An acidic protein surface is a difficult thing to bind. Its carboxylates are well solvated, and a binder that covers them has to replace the water it displaces while also fitting the nonpolar side chains in between. Here the target is a peptidase propeptide domain-containing protein from Methylophaga, possibly just one domain of it, and the binder is a nanobody.

Target sequence: MKTVNKITLAGLISLGLFSVAHADDDHREMQQKIDQFDLISTEEAVKIAQDNKAGVVDDIDLEGNGQGYQYEIEIADSQGAEWDIYIDAKSGEIIKVKQDY

Starting nanobody: QVQLVESGGGSVQAGGSLRLSCVASGDDFERFTAGWFRQAPGKEREGVAALIVGFDSTYYADSVKGRFTVSLDNAKNTVYLQMNSLKPEDTALYYCAARIRVLSGGPNSPKKKYWGQGTQVTVSA

Residues are numbered sequentially along each chain, with no antibody numbering scheme. Every structure and every change in binding described here comes from computation, and none is measured. Each design mutates the best one so far, called the reference, which at first is the starting nanobody. Mutations always refer to the binder.

## Design 1: F55E

F55, in the binder's CDR2, rests against target H27, M30 and T42. With F55E, the binder is expected to bind much less tightly. The glutamate still reaches H27 and T42 but leaves M30, and binder R99 loses its hydrogen bond to the backbone of target D58, where binder T33 now bonds. Uncovering the methionine and disturbing R99 may both contribute. The mutation is dropped.

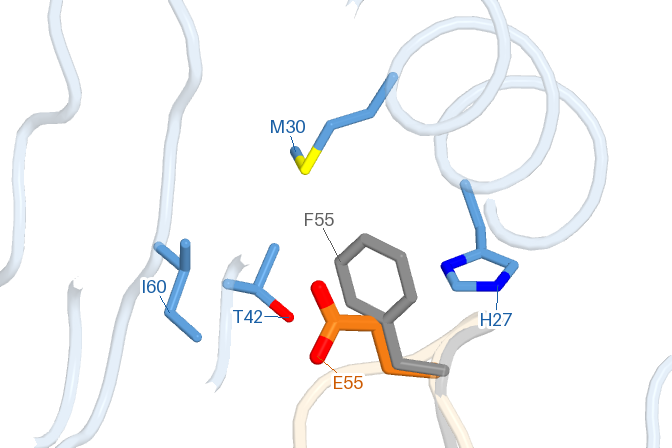
F55E beside target H27, M30, T42 and I60, with the old side chain gray, the new one orange and target residues blue. These views use one predicted model apiece and draw its polar contacts as dashes; the discussion ignores those that don't recur across predictions.

## Design 2: A50I

The small CDR2 residue A50 lies against target D58. Once A50I is made, the binder is predicted to grip more loosely than the reference does. Isoleucine touches target V56 and V57 instead, and binder E46 loses contact with target S78. The new neighbors suit it chemically, so its bulk is the likelier problem. Alanine stays.

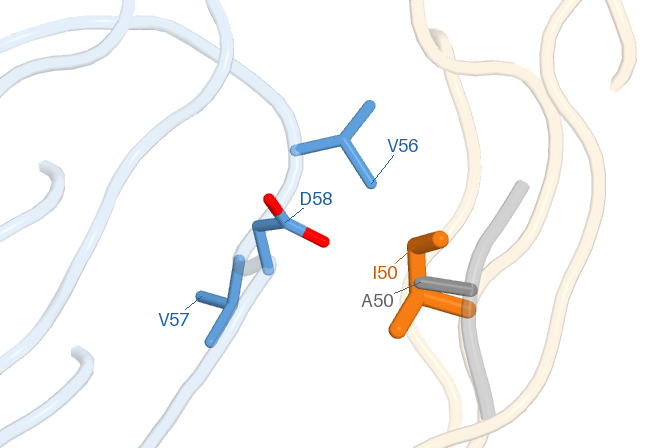
A50I with target V56, V57 and D58.

## Design 3: D28S, E30R and V102Y

In CDR1, D28 grazes target L15, while E30 touches target H22 and sits near the like charge of target D26. V102 in CDR3 has no lasting contact. In the presence of D28S, E30R and V102Y, predicted binding appears essentially unaffected.

R30 forms a salt bridge with D26, while S28 and Y102 make no steady contact. The pose shifts, and binder K111 loses its salt bridge to target D61, so gains and losses may cancel. None of the mutations is kept.

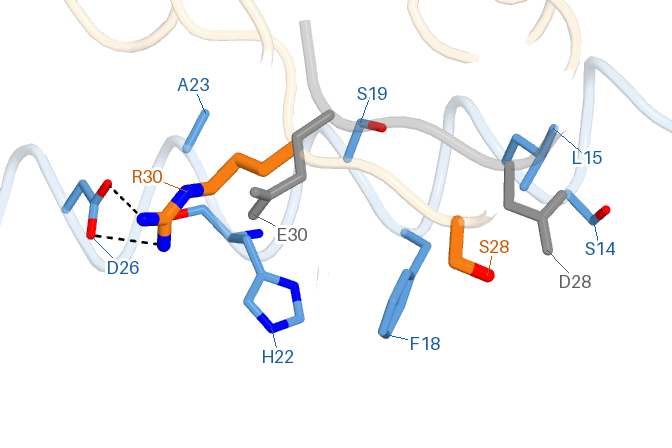
E30R and D28S near target L15, H22 and D26.

## Design 4: G26F, F55R and K111S

Binder G26 in CDR1 has no stable target contact, F55 meets target H27, M30 and T42, and K111 in CDR3 pairs with target D59 and D61. With G26F, F55R and K111S, the binder is expected to bind far less tightly. No reliable pose emerges. Removing the lysine's charge is a plausible cause, but the three mutations cannot be separated, and all are discarded.

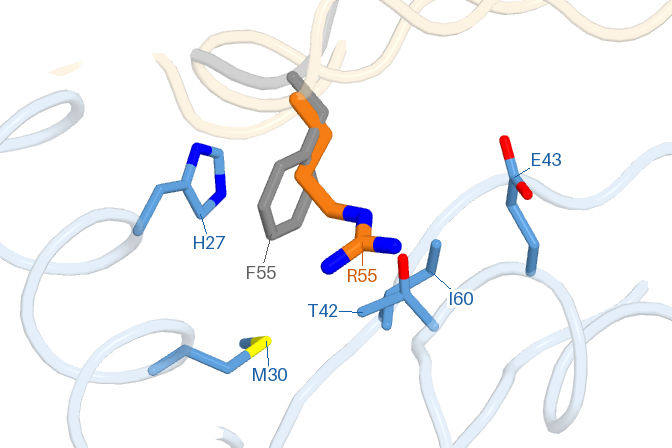
F55R, laid onto the reference pose, near target H27, M30, T42 and E43.

## Design 5: F32K

The ring of F32, in CDR1, leans on target D26. Once F32K is made, the binder is predicted to hold the target more tightly than the reference does. The pose shifts and K32 forms a salt bridge with D26. An ammonium group offers a carboxylate the charge and hydrogen bonding that a phenyl ring lacks, which probably explains the gain. This design becomes the reference.

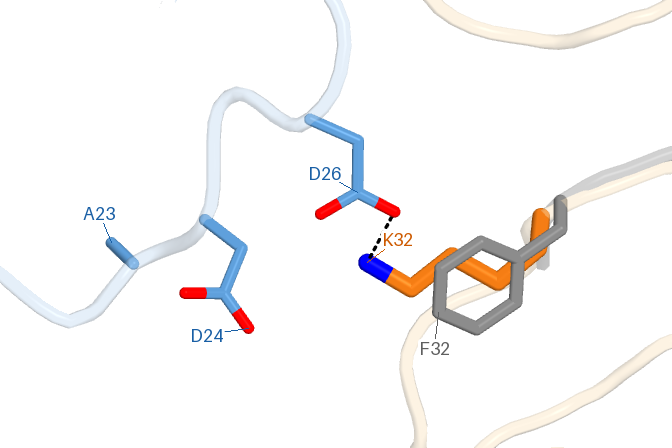
F32K with target A23, D24 and D26.

## Design 6: T33W, Y59L and R99K

T33 in CDR1 touches target D59, and Y59 in CDR2 covers target V46 and V57. R99 in CDR3 forms salt bridges with target D58, D59 and E74 and hydrogen-bonds to the D58 backbone. In the presence of T33W, Y59L and R99K, predicted binding appears greatly diminished.

The model finds no convincing placement. Lysine keeps arginine's charge but lacks its broad, hydrogen-bonding guanidinium group, though the other two mutations could equally be responsible. The reference stands.

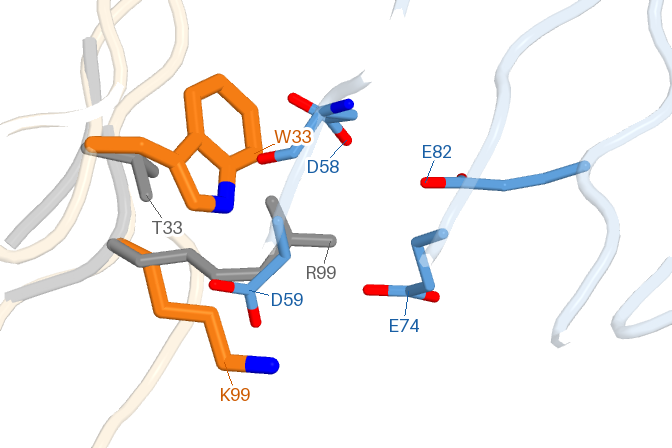
R99K and T33W, laid onto the reference pose, with target D58, D59, E74 and E82.

## Design 7: G54F

G54, in CDR2, only brushes target H27. With G54F, the binder is expected to bind about as tightly as before. In a shifted pose, F54 lies against target D26, H27 and M30 and makes a backbone hydrogen bond to H27. The contacts do not explain why this brings no gain, and the mutation is not kept.

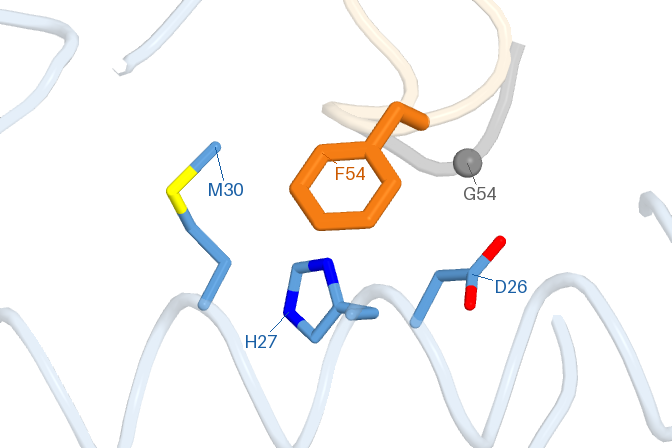
G54F with target D26, H27 and M30, the old binder laid onto the new pose.

## Design 8: T33N

Binder T33 sits against target D59. Once T33N is made, the modelled grip is looser than that of the reference. The pose moves and N33 hydrogen-bonds to the backbone of target D58, while binder R99 loses both its backbone bond and its salt bridge to that residue. The asparagine seems to displace a more valuable partner, so threonine is retained.

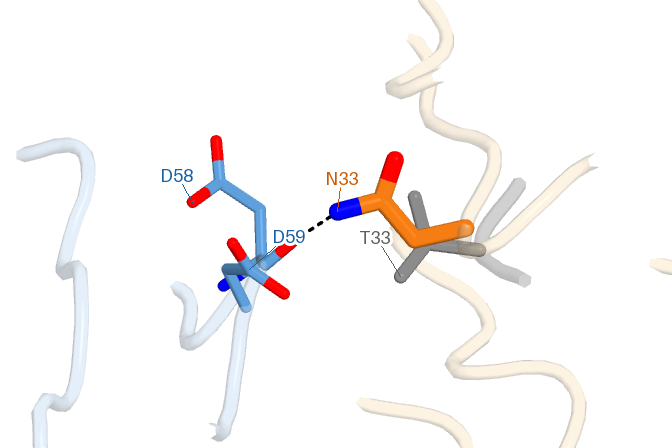
T33N with target D58 and D59.

## Design 9: E30R

In the current reference, binder E30 lightly touches target H22, A23 and D24. In the presence of E30R alone, predicted binding appears diminished. R30 again pairs with target D26, but the pose shifts and binder T33 takes over from R99 at the target D58 backbone.

In design 3, R99 kept that bond and K32 was absent. With K32 already serving D26, another cation may add too little to pay for the rearrangement. E30 stays.

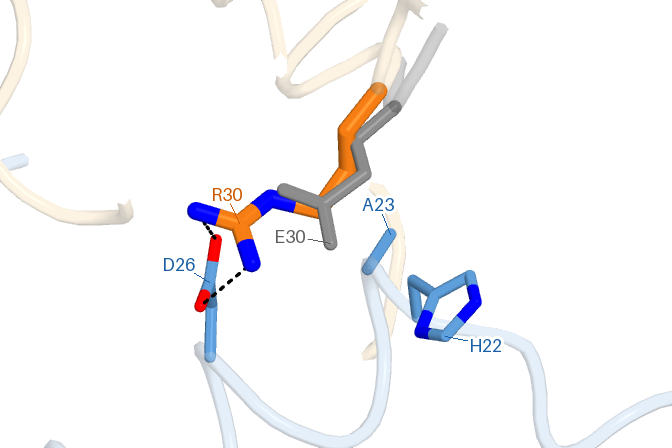
E30R with target H22, A23 and D26, the old binder laid onto the new pose.

## Design 10: K113D

K113, in CDR3, forms salt bridges with target D58 and E82. With K113D, the binder is expected to bind much less tightly, and no dependable pose is found. Reversing the charge would put a carboxylate beside the target's own, probably turning attraction into repulsion. The lysine is kept.

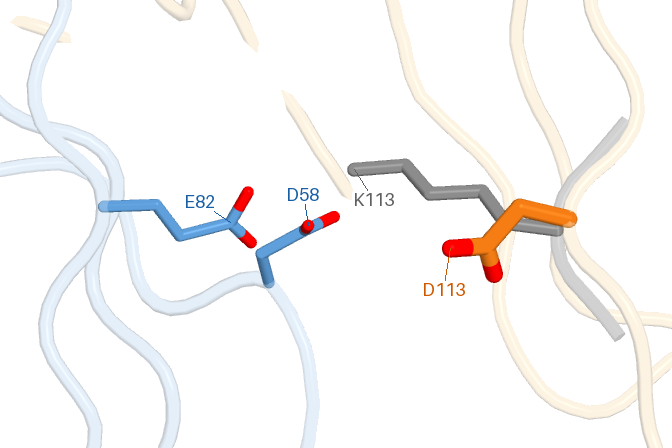
K113D, laid onto the reference pose, with target D58 and E82.

## Design 11: Y59I

Binder Y59 spans target V46 and V57, nonpolar residues from a helix and a strand. Once Y59I is made, the binder is predicted to grip far more loosely than the reference does, with no settled pose. Isoleucine is hydrophobic, but it is short and branched and probably cannot cover the patch as tyrosine does. The mutation is dropped.

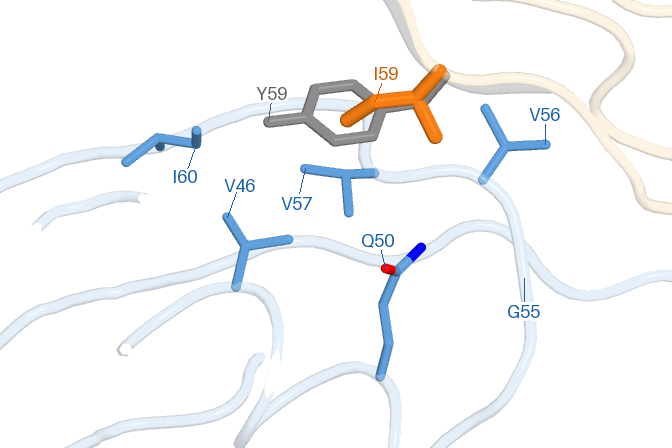
Y59I, laid onto the reference pose, near target V46, V57 and I60.

## Design 12: G54V

Binder G54 still has only glancing contact with target H27. In the presence of G54V, predicted binding appears enhanced. The pose shifts, and V54 packs against target D26 and M30 with a backbone hydrogen bond to H27.

Phenylalanine made similar contacts without a gain, so contacts alone do not explain the difference. Perhaps the compact valine fits with less strain. This design, carrying F32K and G54V, becomes the reference.

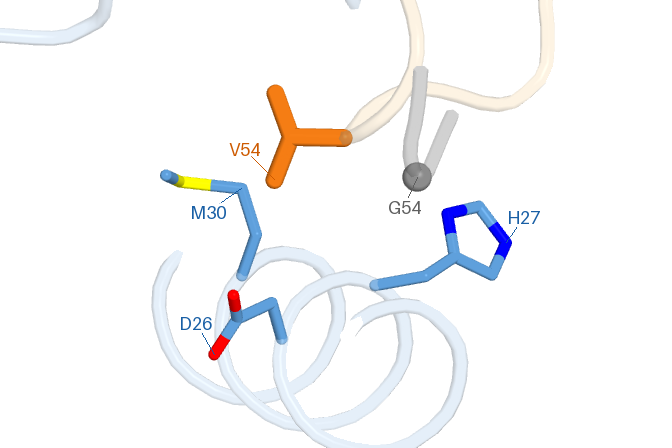
G54V with target D26, H27 and M30, the old binder laid onto the new pose.

## Design 13: Y59W, R99S and K111F

Binder Y59 now touches target I60 as well as V46 and V57. Binder R99 engages target D58, D59 and E74, and K111 engages D59 and D61. With Y59W, R99S and K111F, the binder is expected to bind far less tightly. No credible pose results. Stripping positive charge from opposite this acidic cluster is a likely cause, so tryptophan cannot be judged on its own. All three mutations are discarded.

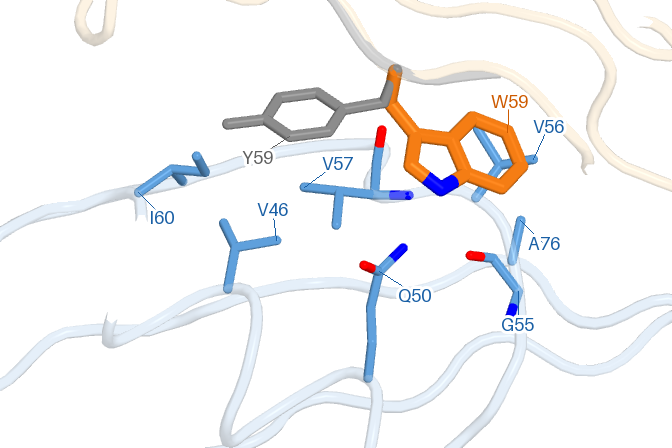
Y59W, laid onto the reference pose, near target V46, V57 and I60.

## Design 14: Y59I with V54 present

The tyrosine replaced here covers target V46, V57 and I60. Once Y59I is made in this newer reference, the predicted grip is much looser, and the pose is again uncertain. The same result in two backgrounds suggests that tyrosine's shape or hydroxyl matters beyond simple hydrophobicity. Y59 remains.

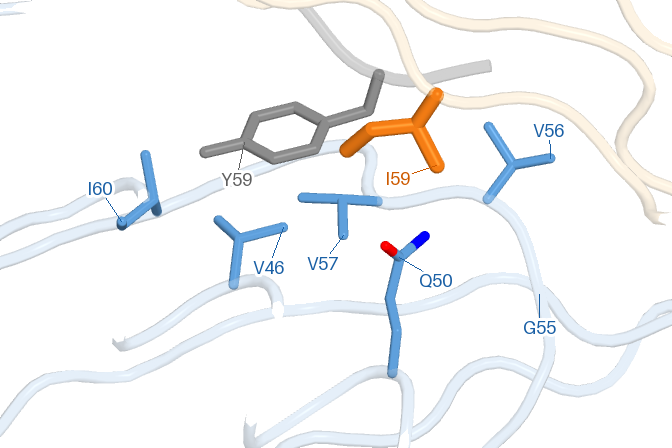
Y59I near target V46, V57 and I60.

## Design 15: A50L

Binder A50 still abuts target D58. In the presence of A50L, predicted binding appears sharply diminished, and the binder has no trustworthy placement. Together with the isoleucine result, this suggests too little room for a large side chain near the D58 strand. The reference is unchanged.

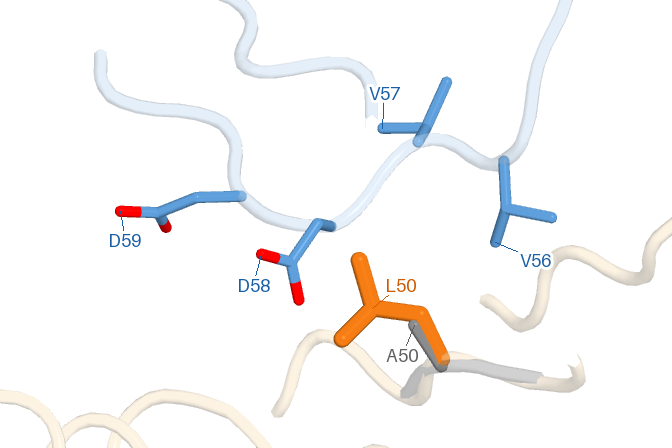
A50L, laid onto the reference pose, near target V56, V57, D58 and D59.

## Design 16: A50V

The same alanine, against target D58, now becomes valine. With A50V, the binder is expected to bind about as tightly as the reference. V50 keeps D58 and adds target V56, but binder R45 and V54 lose their backbone hydrogen bonds to target G80 and H27, and binder E46 leaves target S78. Valine seems to fit at a cost that offsets its extra packing, and it is not carried forward.

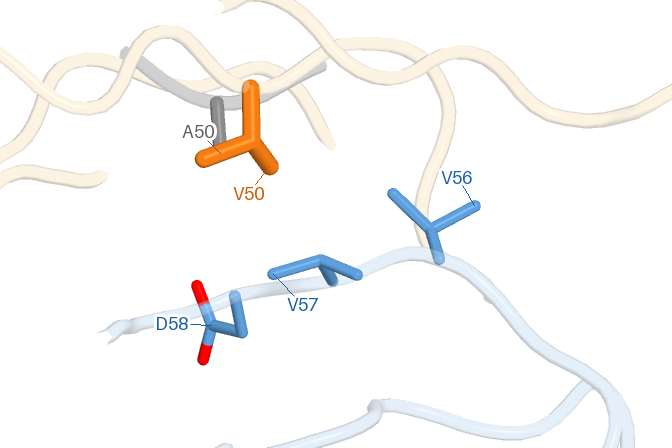
A50V with target V56, V57 and D58.

## Design 17: F55D

Binder F55 now contacts target M30, T42 and I60. Once F55D is made, the binder is predicted to grip about as tightly as the reference does. D55 merely skims target H27 and T42, while binder E44 gains contact with target G80.

Glutamate was far more costly in design 1. Binder V54 now covers M30 and may make the ring dispensable, although the two acids also differ in length. The mutation is not kept.

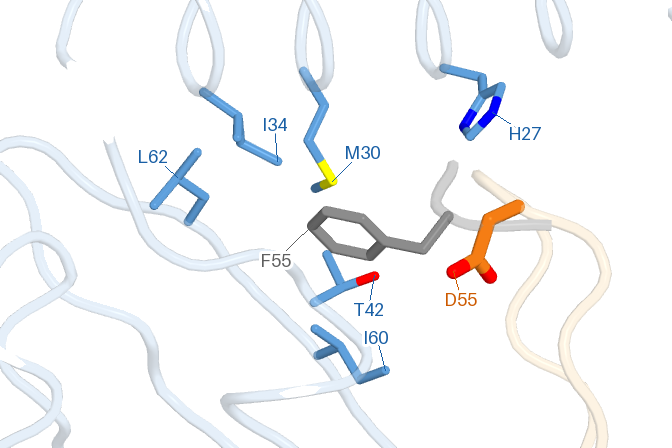
F55D near target H27, M30, T42 and I60.

## Design 18: V53L, F55L and S57R

Within CDR2, V53 grazes target A23, F55 meets target M30, T42 and I60, and S57 brushes I60. In the presence of V53L, F55L and S57R, predicted binding appears enhanced.

L53 has no steady contact, L55 keeps T42 and I60, and R57 hydrogen-bonds to target T42 and forms a salt bridge with target E43. Binder I52 moves from target D59 and I60 toward V57, and binder R45 loses its backbone bond to target G80. The new charge pair is an appealing explanation, but no design isolates it. All three mutations are kept.

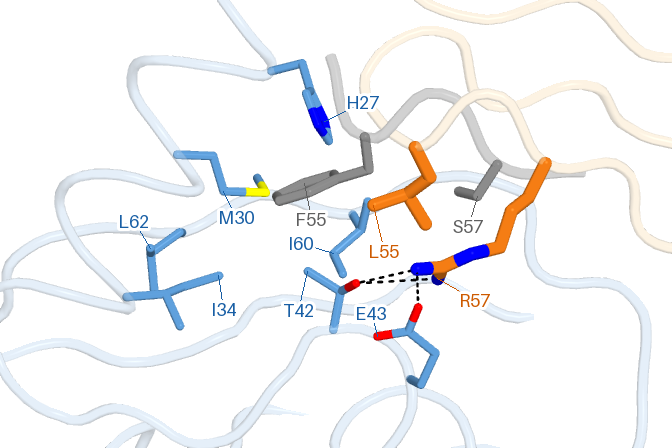
F55L and S57R with target M30, T42, E43 and I60.

## What this target wants

Design 18 is the best overall. It carries F32K, V53L, G54V, F55L and S57R, has a confidently modelled interface, and is predicted to bind far more tightly than the starting nanobody.

Final nanobody: QVQLVESGGGSVQAGGSLRLSCVASGDDFERKTAGWFRQAPGKEREGVAALILVLDRTYYADSVKGRFTVSLDNAKNTVYLQMNSLKPEDTALYYCAARIRVLSGGPNSPKKKYWGQGTQVTVSA

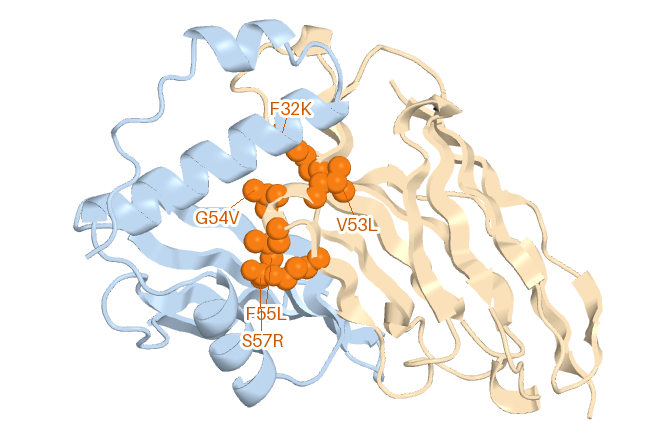
The final complex, with the target pale blue, the binder pale orange and side chains that differ from the start as orange spheres.

The predictions favor positive side chains placed directly against the target's acids. Binder R99, K111 and K113 serve the cluster of target D58, D59, D61, E74 and E82, although only K113 is tested alone. Binder K32 pairs with target D26, and binder R57 with target E43.

Between the charges, shape appears to matter. The predictions favor tyrosine at binder position 59 over target V46 and V57, a compact valine at 54 against target M30, alanine or at most valine at 50, and threonine at 33. Position 55 seems more tolerant once V54 is present.

They disfavor removing or reversing the CDR3 charges, crowding position 50, replacing Y59 with isoleucine, and adding arginine at 30 alongside K32. Above all, they disfavor new contacts that come at the expense of binder R99's hold on target D58.